The target is a HEPN domain protein from Ammonifex degensii.

Target sequence: MPERSTDWIKQARRDLEAARRMAQEAFFEWACFVSQQAAEKAVKAVFQKLGGLAWGHSVFELLRALQTKVKVGEEILDCARTLDKFYVPARYPNGFAAGSPFEYFTEKEAENALFCAGRIVEFCEGILAREGRAPEGPEKRSRTPRPGE

Starting binder: GGDDDDDDIDDLVGMLRDAKKFFKKNKFSSSYYFLFMQFVMYPPQPSKEDQKEFMKELKKKGMTKEKLKELKEILKKYLPEDEFDALIELFGLN

All structures and binding effects here come from computation, not measurement.

What do R17N, L35Y, Y42L and F54Y do to the starting binder? Its Arg17 forms a salt bridge with the target's Glu25, Leu35 and Phe54 touch target Phe96, and Tyr42 lies against target Asp15, Phe33, Val34 and Gln37. Predicted binding is weaker, so the start remains the current lead. The salt bridge goes and Leu42 reaches only Phe33, losses that probably outweigh the new tyrosines' contacts around target Pro93.

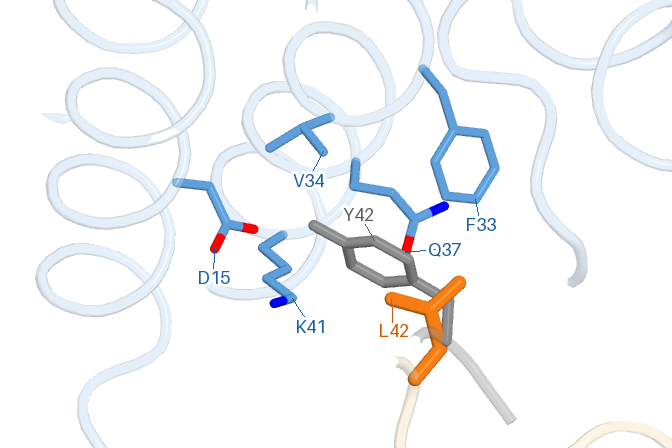
Y42L, with the old side chain in gray, the new one in orange, and target residues including Asp15, Phe33 and Gln37 in blue. The close-ups each come from a single predicted structure, whose polar contacts are dashed; the description keeps to bonds found in a majority of the models.

How about D5E, S30E, S31G and Q38I? Binder Ser30 hydrogen-bonds to target Ser100 and Glu103, Gln38 rests on target Trp30 and Phe33, and Asp5 and Ser31 have little contact. Computed binding goes up, and this mutant becomes the current lead. Glu30 trades the hydrogen bonds for contact with target Phe102, while Ile38 keeps both rings and adds target Ala90. A nonpolar side chain plausibly suits this aromatic patch, though no change is tested alone.

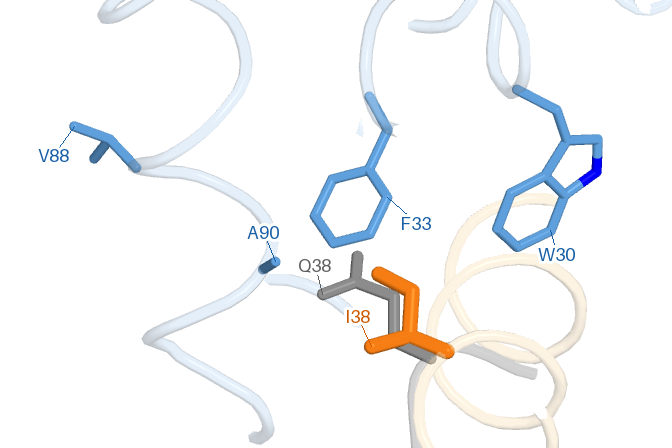
Q38I beside target Trp30, Phe33, Val88 and Ala90.

What follows from I9V, L16Y, L35V and I38V? Binder Ile9 touches target Glu17, Ala18 and Arg21; Leu16 touches Met22 and Trp30; Leu35, Pro93 and Phe96; and Ile38, Trp30, Phe33 and Ala90. The mutant is expected to be a much weaker binder. Val9 and Tyr16 keep the same partners, but the pose shifts, Val35 loses its packing and Val38 misses Ala90. The shorter valines may leave gaps.

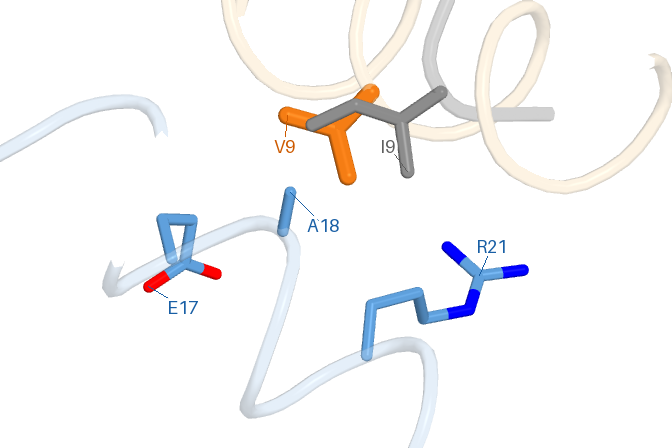
I9V against target Glu17, Ala18 and Arg21.

How does the binder take I9W, L16H and E53K? Its Ile9 sits by target Ala18, Leu16 covers target Met22 and Trp30, and Glu53 has no stable partner. Computed binding falls sharply. Trp9 adds target Arg14 and His16 hydrogen-bonds to Trp30, so the contacts alone explain little. Burying a polar histidine may be costly.

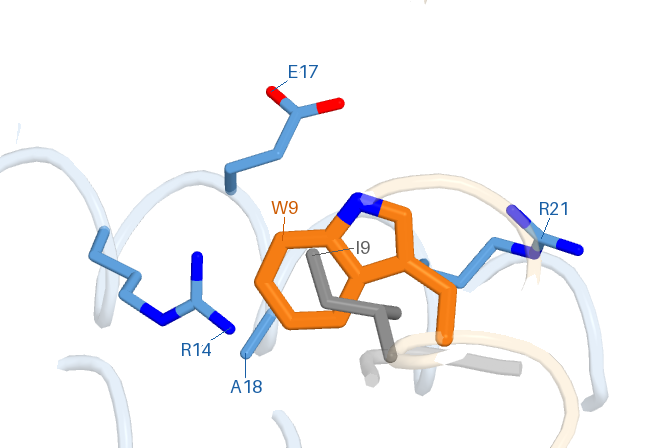
I9W with target Arg14, Glu17, Ala18 and Arg21.

What about D6E, D8L, D10S and E30K? Binder Asp6 lies near the like-charged target Glu17, Asp8 grazes target Arg14, Asp10 pairs with target Arg21, and Glu30 touches target Phe102. The set is computed to be unfavorable. Glu6 takes over the Arg21 salt bridge, Ser10 hydrogen-bonds there, and Lys30 moves to target Glu103. Binder Lys20 loses its salt bridge to target Glu29, which may contribute.

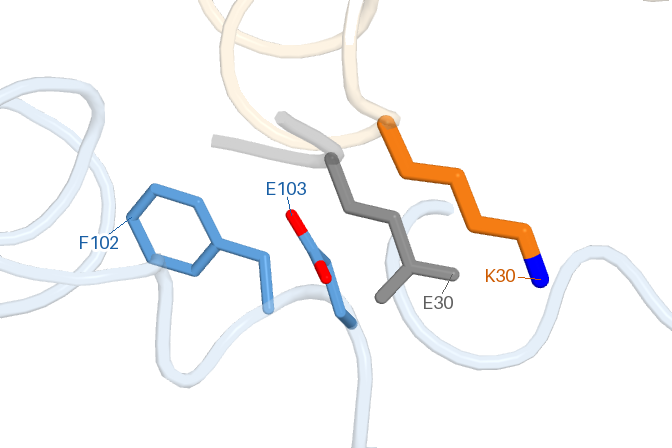
E30K near target Phe102 and Glu103.

Where do D10A, E30L, D50N and E57Q lead? Alongside the binder's Asp10 salt bridge and Glu30 contact, Asp50 leans on target Pro93 and Glu57 brushes target Ala97. Predicted binding is far weaker. Ala10 cannot pair with target Arg21, Leu30 meets target Glu103, and Asn50 and Gln57 have little or no contact. Leaving Arg21 without an acidic partner is a likely cost.

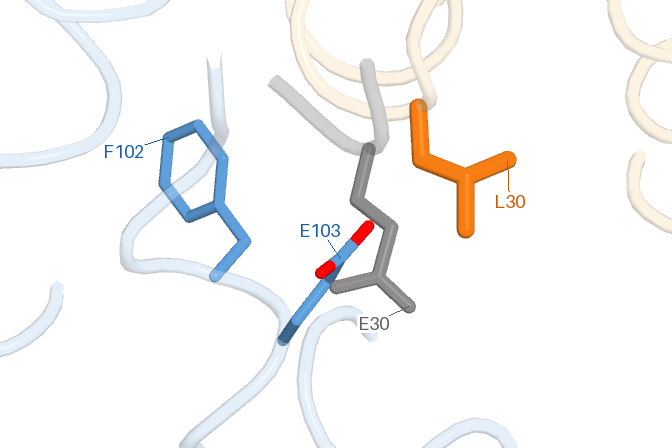
E30L near target Phe102 and Glu103.

What happens with G31F, Y32I and M37I in the second helix? Binder Gly31 skims target Phe96, Tyr32 touches target Ala97, and Met37 lies on target Trp30. Computed binding goes down. Phe31 reaches target Ser100 and Phe102, Ile32 loses contact, and Ile37 stays on Trp30. The pose shifts, perhaps to accommodate a ring where glycine had no side chain.

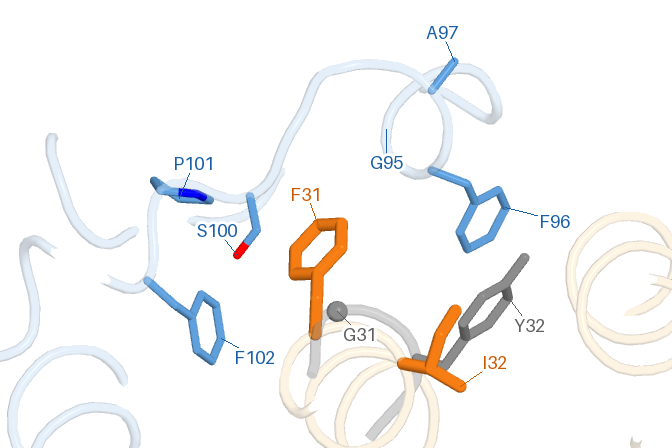
G31F and Y32I by target Phe96, Ala97, Ser100 and Phe102.

How do K20H, Y33N and Y42W fare? Binder Lys20 pairs with target Glu29, Tyr33 hydrogen-bonds to target Trp30 and touches Phe102, and Tyr42 meets target Phe33 and Gln37. They are predicted to be strongly deleterious. No reliable binding pose emerges, so new contacts are unknown, though asparagine would offer much less packing surface than tyrosine.

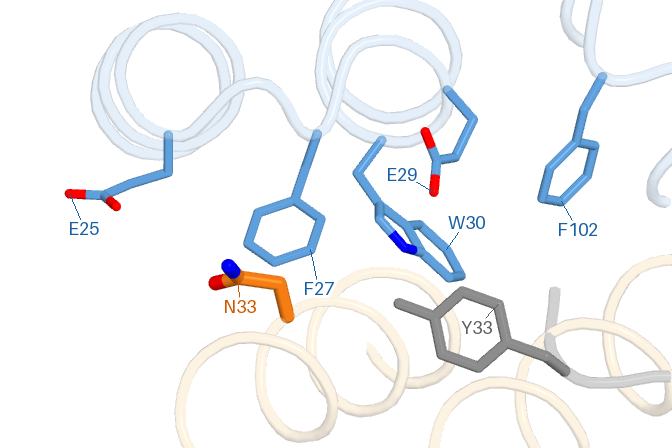
Y33N, overlaid on the earlier pose, near target Phe27, Glu29, Trp30 and Phe102.

And D10N, F34W and M37Y? Binder Asp10 pairs with target Arg21, Phe34 nestles among target Glu29, Trp30, Phe33, Phe96 and Phe102, and Met37 touches Trp30. This mutant is expected to bind far more weakly. The pose moves: Trp34 retains only Phe96, Tyr37 loses contact, and Asn10 makes just a hydrogen bond. The larger rings probably do not fit around Trp30.

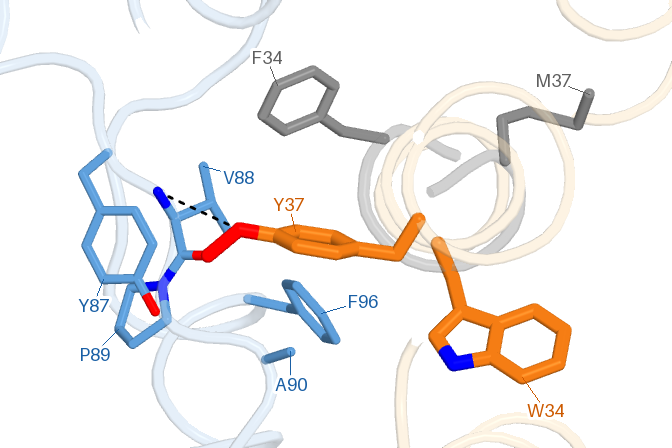
F34W and M37Y, with the old binder overlaid on the new pose, near target Val88, Ala90 and Phe96.

What comes of D6I, E30L, F34L and F39V? Binder Asp6 is near target Glu17, Glu30 touches target Phe102, Phe34 fills the aromatic cluster, and Phe39 has no steady partner. Computed binding drops steeply. Ile6 and Val39 make no lasting contact, Leu30 again meets target Glu103, and Leu34 misses target Phe33 and Phe96. Leucine may underfill the cluster, although E30L could share the blame.

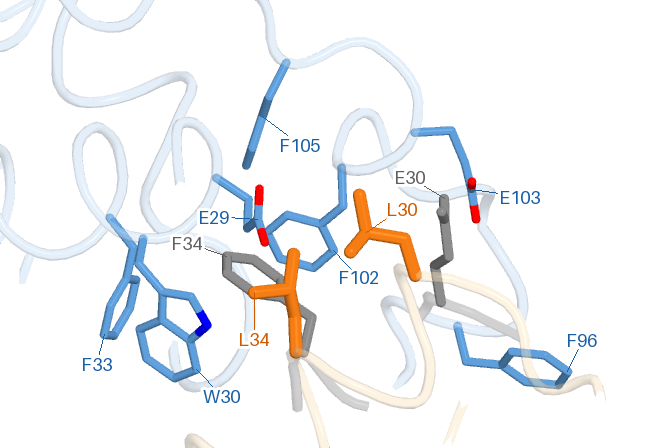
F34L and E30L among target Trp30, Phe33, Phe96, Phe102 and Glu103.

What is the effect of L12D, Y33W and Q45L? Binder Leu12 touches target Met22, Tyr33 contacts target Trp30 and Phe102, and Gln45 grazes target Gln37. Predicted binding is stronger, and all three changes enter the current lead. Trp33 gives up the hydrogen bond but spreads across target Phe27, Glu29 and Trp30, and binder Leu16 also reaches Phe27. Asp12 and Leu45 have little or no contact, making the broad indole the likeliest, though unproven, cause.

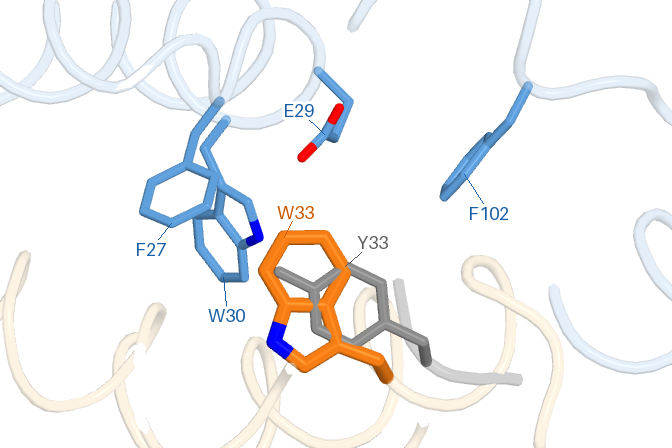
Y33W with target Phe27, Glu29, Trp30 and Phe102.

How does this lead respond to V13A, L16W, Y42R and L45I? Its Val13 touches target Glu25, Leu16 contacts target Met22, Phe27 and Trp30, and Leu45 is free. Its Tyr42 hydrogen-bonds to target Asp15 and lies along Trp30, Phe33, Val34 and Gln37. The combination is computed to be highly unfavorable, with no dependable pose. Trp16 may crowd its site, and Arg42 would bring charge to a largely nonpolar surface.

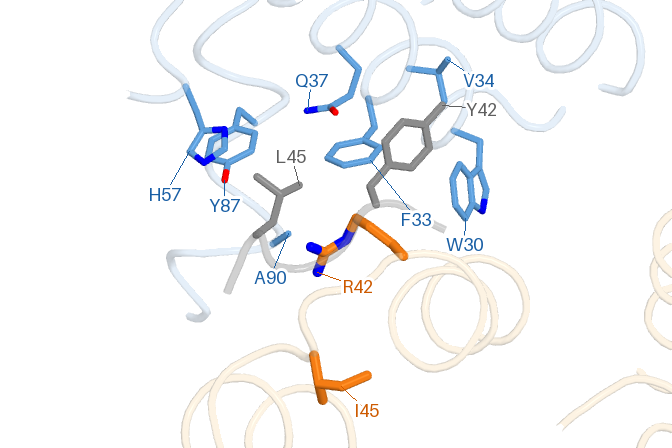
Y42R and L45I near target Trp30, Phe33, Val34 and Gln37.

What if the changes are L16V, G31V, W33Y and M37V? Binder Leu16, Trp33 and Met37 all press on target Trp30, while Gly31 brushes target Phe96 and Phe102. Predicted binding is much weaker, and the complex cannot be placed confidently. Shrinking several neighbors of Trp30 together probably loosens the core.

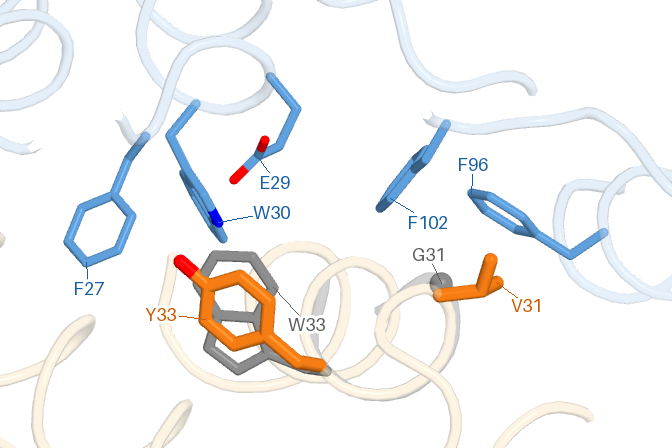
G31V and W33Y, overlaid on the earlier pose, near target Phe27, Trp30, Phe96 and Phe102.

Do M41L, Y42F and E66K make a difference? Binder Met41 touches target Trp30, Tyr42 hydrogen-bonds to target Asp15, and Glu66 has no partner. They are predicted to be about neutral, and the lead stays. Leu41 keeps Trp30, and Phe42 loses the hydrogen bond but holds target Phe33, Val34 and Gln37. The ring seems to matter more than its hydroxyl.

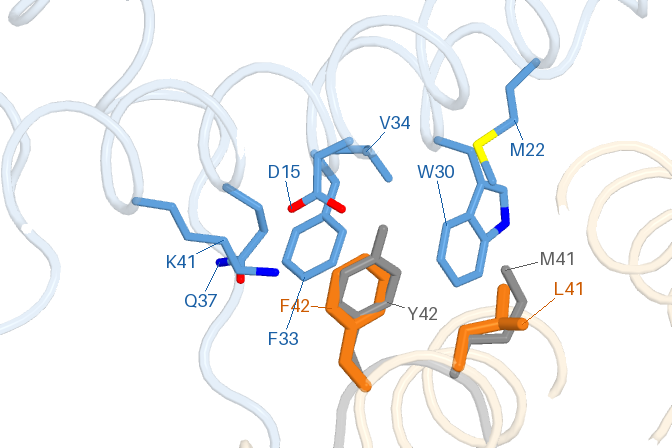
Y42F and M41L with target Asp15, Trp30, Phe33, Val34 and Gln37.

What do E5D, V13N, R17M and M41Q bring? Binder Glu5 grazes target Arg14, Val13 and Arg17 engage target Glu25, and Met41 rests on target Trp30. Computed binding goes far down, leaving no trustworthy pose. Methionine cannot keep the salt bridge, and polar amides may be poor substitutes for nonpolar packing.

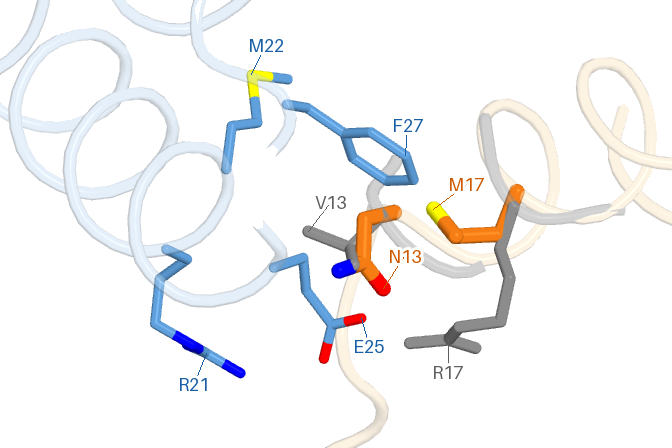
V13N and R17M, overlaid on the earlier pose, near target Arg21, Met22, Glu25 and Phe27.

How much do E5V, D6G and E30A matter? Binder Glu5, Asp6 and Glu30 only brush target Arg14, Arg21 and Phe102, respectively. Predicted binding is essentially unchanged, and the changes are not kept. Val5 settles against Arg14, Gly6 makes no steady contact, and Ala30 still grazes Phe102. These acids appear dispensable at the rim.

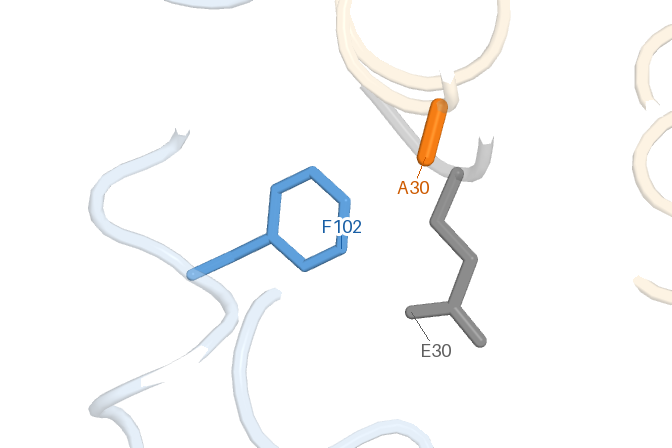
E30A beside target Phe102.

What results from F34V, M37F and L45K? Binder Phe34 contacts target Glu29, Trp30, Phe33, Val88 and Phe102, Met37 touches Trp30, and Leu45 is free. The mutant is expected to be a far weaker binder. Phe37 stays on Trp30 and Lys45 finds no partner. Val34 gains a backbone hydrogen bond to Trp30 but keeps only Glu29 and Trp30, while binder Trp33 slips off target Phe27 and Glu29. Valine is probably too small for this pocket.

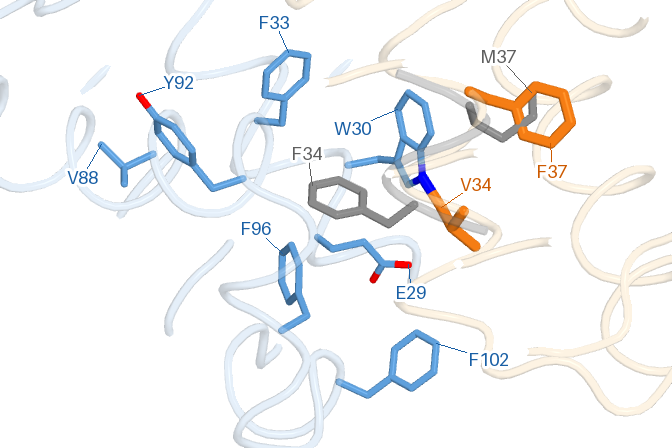
F34V and M37F among target Glu29, Trp30, Phe33, Val88 and Phe102.

The best design carries D5E, L12D, S30E, S31G, Y33W, Q38I and Q45L. Its modelled interface is confident, and its predicted binding is far stronger than the start's.

Final binder: GGDDEDDDIDDDVGMLRDAKKFFKKNKFSEGYWFLFMIFVMYPPLPSKEDQKEFMKELKKKGMTKEKLKELKEILKKYLPEDEFDALIELFGLN

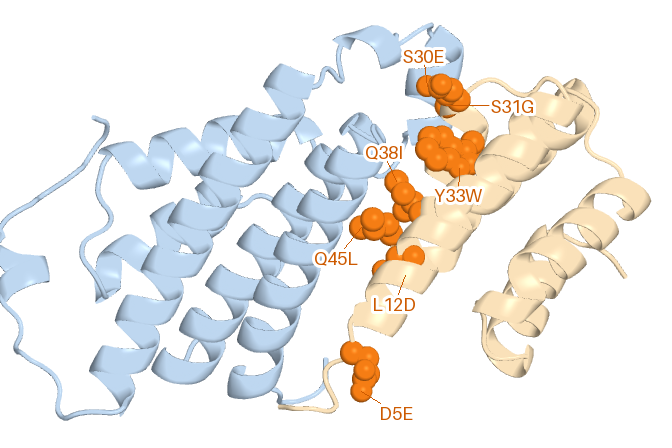
The final complex, with the target in pale blue, the binder in pale orange, and side chains that differ from the start as orange spheres.

For this target, the predictions favor a closely fitted nonpolar surface around its Trp30 and Phe33. On the binder, that means leucine at 16, tryptophan at 33, phenylalanine at 34, methionine at 37, isoleucine at 38, methionine or leucine at 41, and tyrosine or phenylalanine at 42. Beside this core, they favor compact nonpolar residues at 9 and 13, with binder Asp10 and Arg17 pairing with target Arg21 and Glu25. Binder positions 5, 6 and 66 look tolerant, and 30 accepts glutamate or alanine.

The predictions disfavor breaking those salt bridges, putting polar groups in the core, or adding bulk at 31. Every mutant that replaces binder Leu16, Phe34 or Met37 has weaker computed binding, whether the replacement is larger or smaller. Because the changes always come in groups, each single-position preference remains an inference.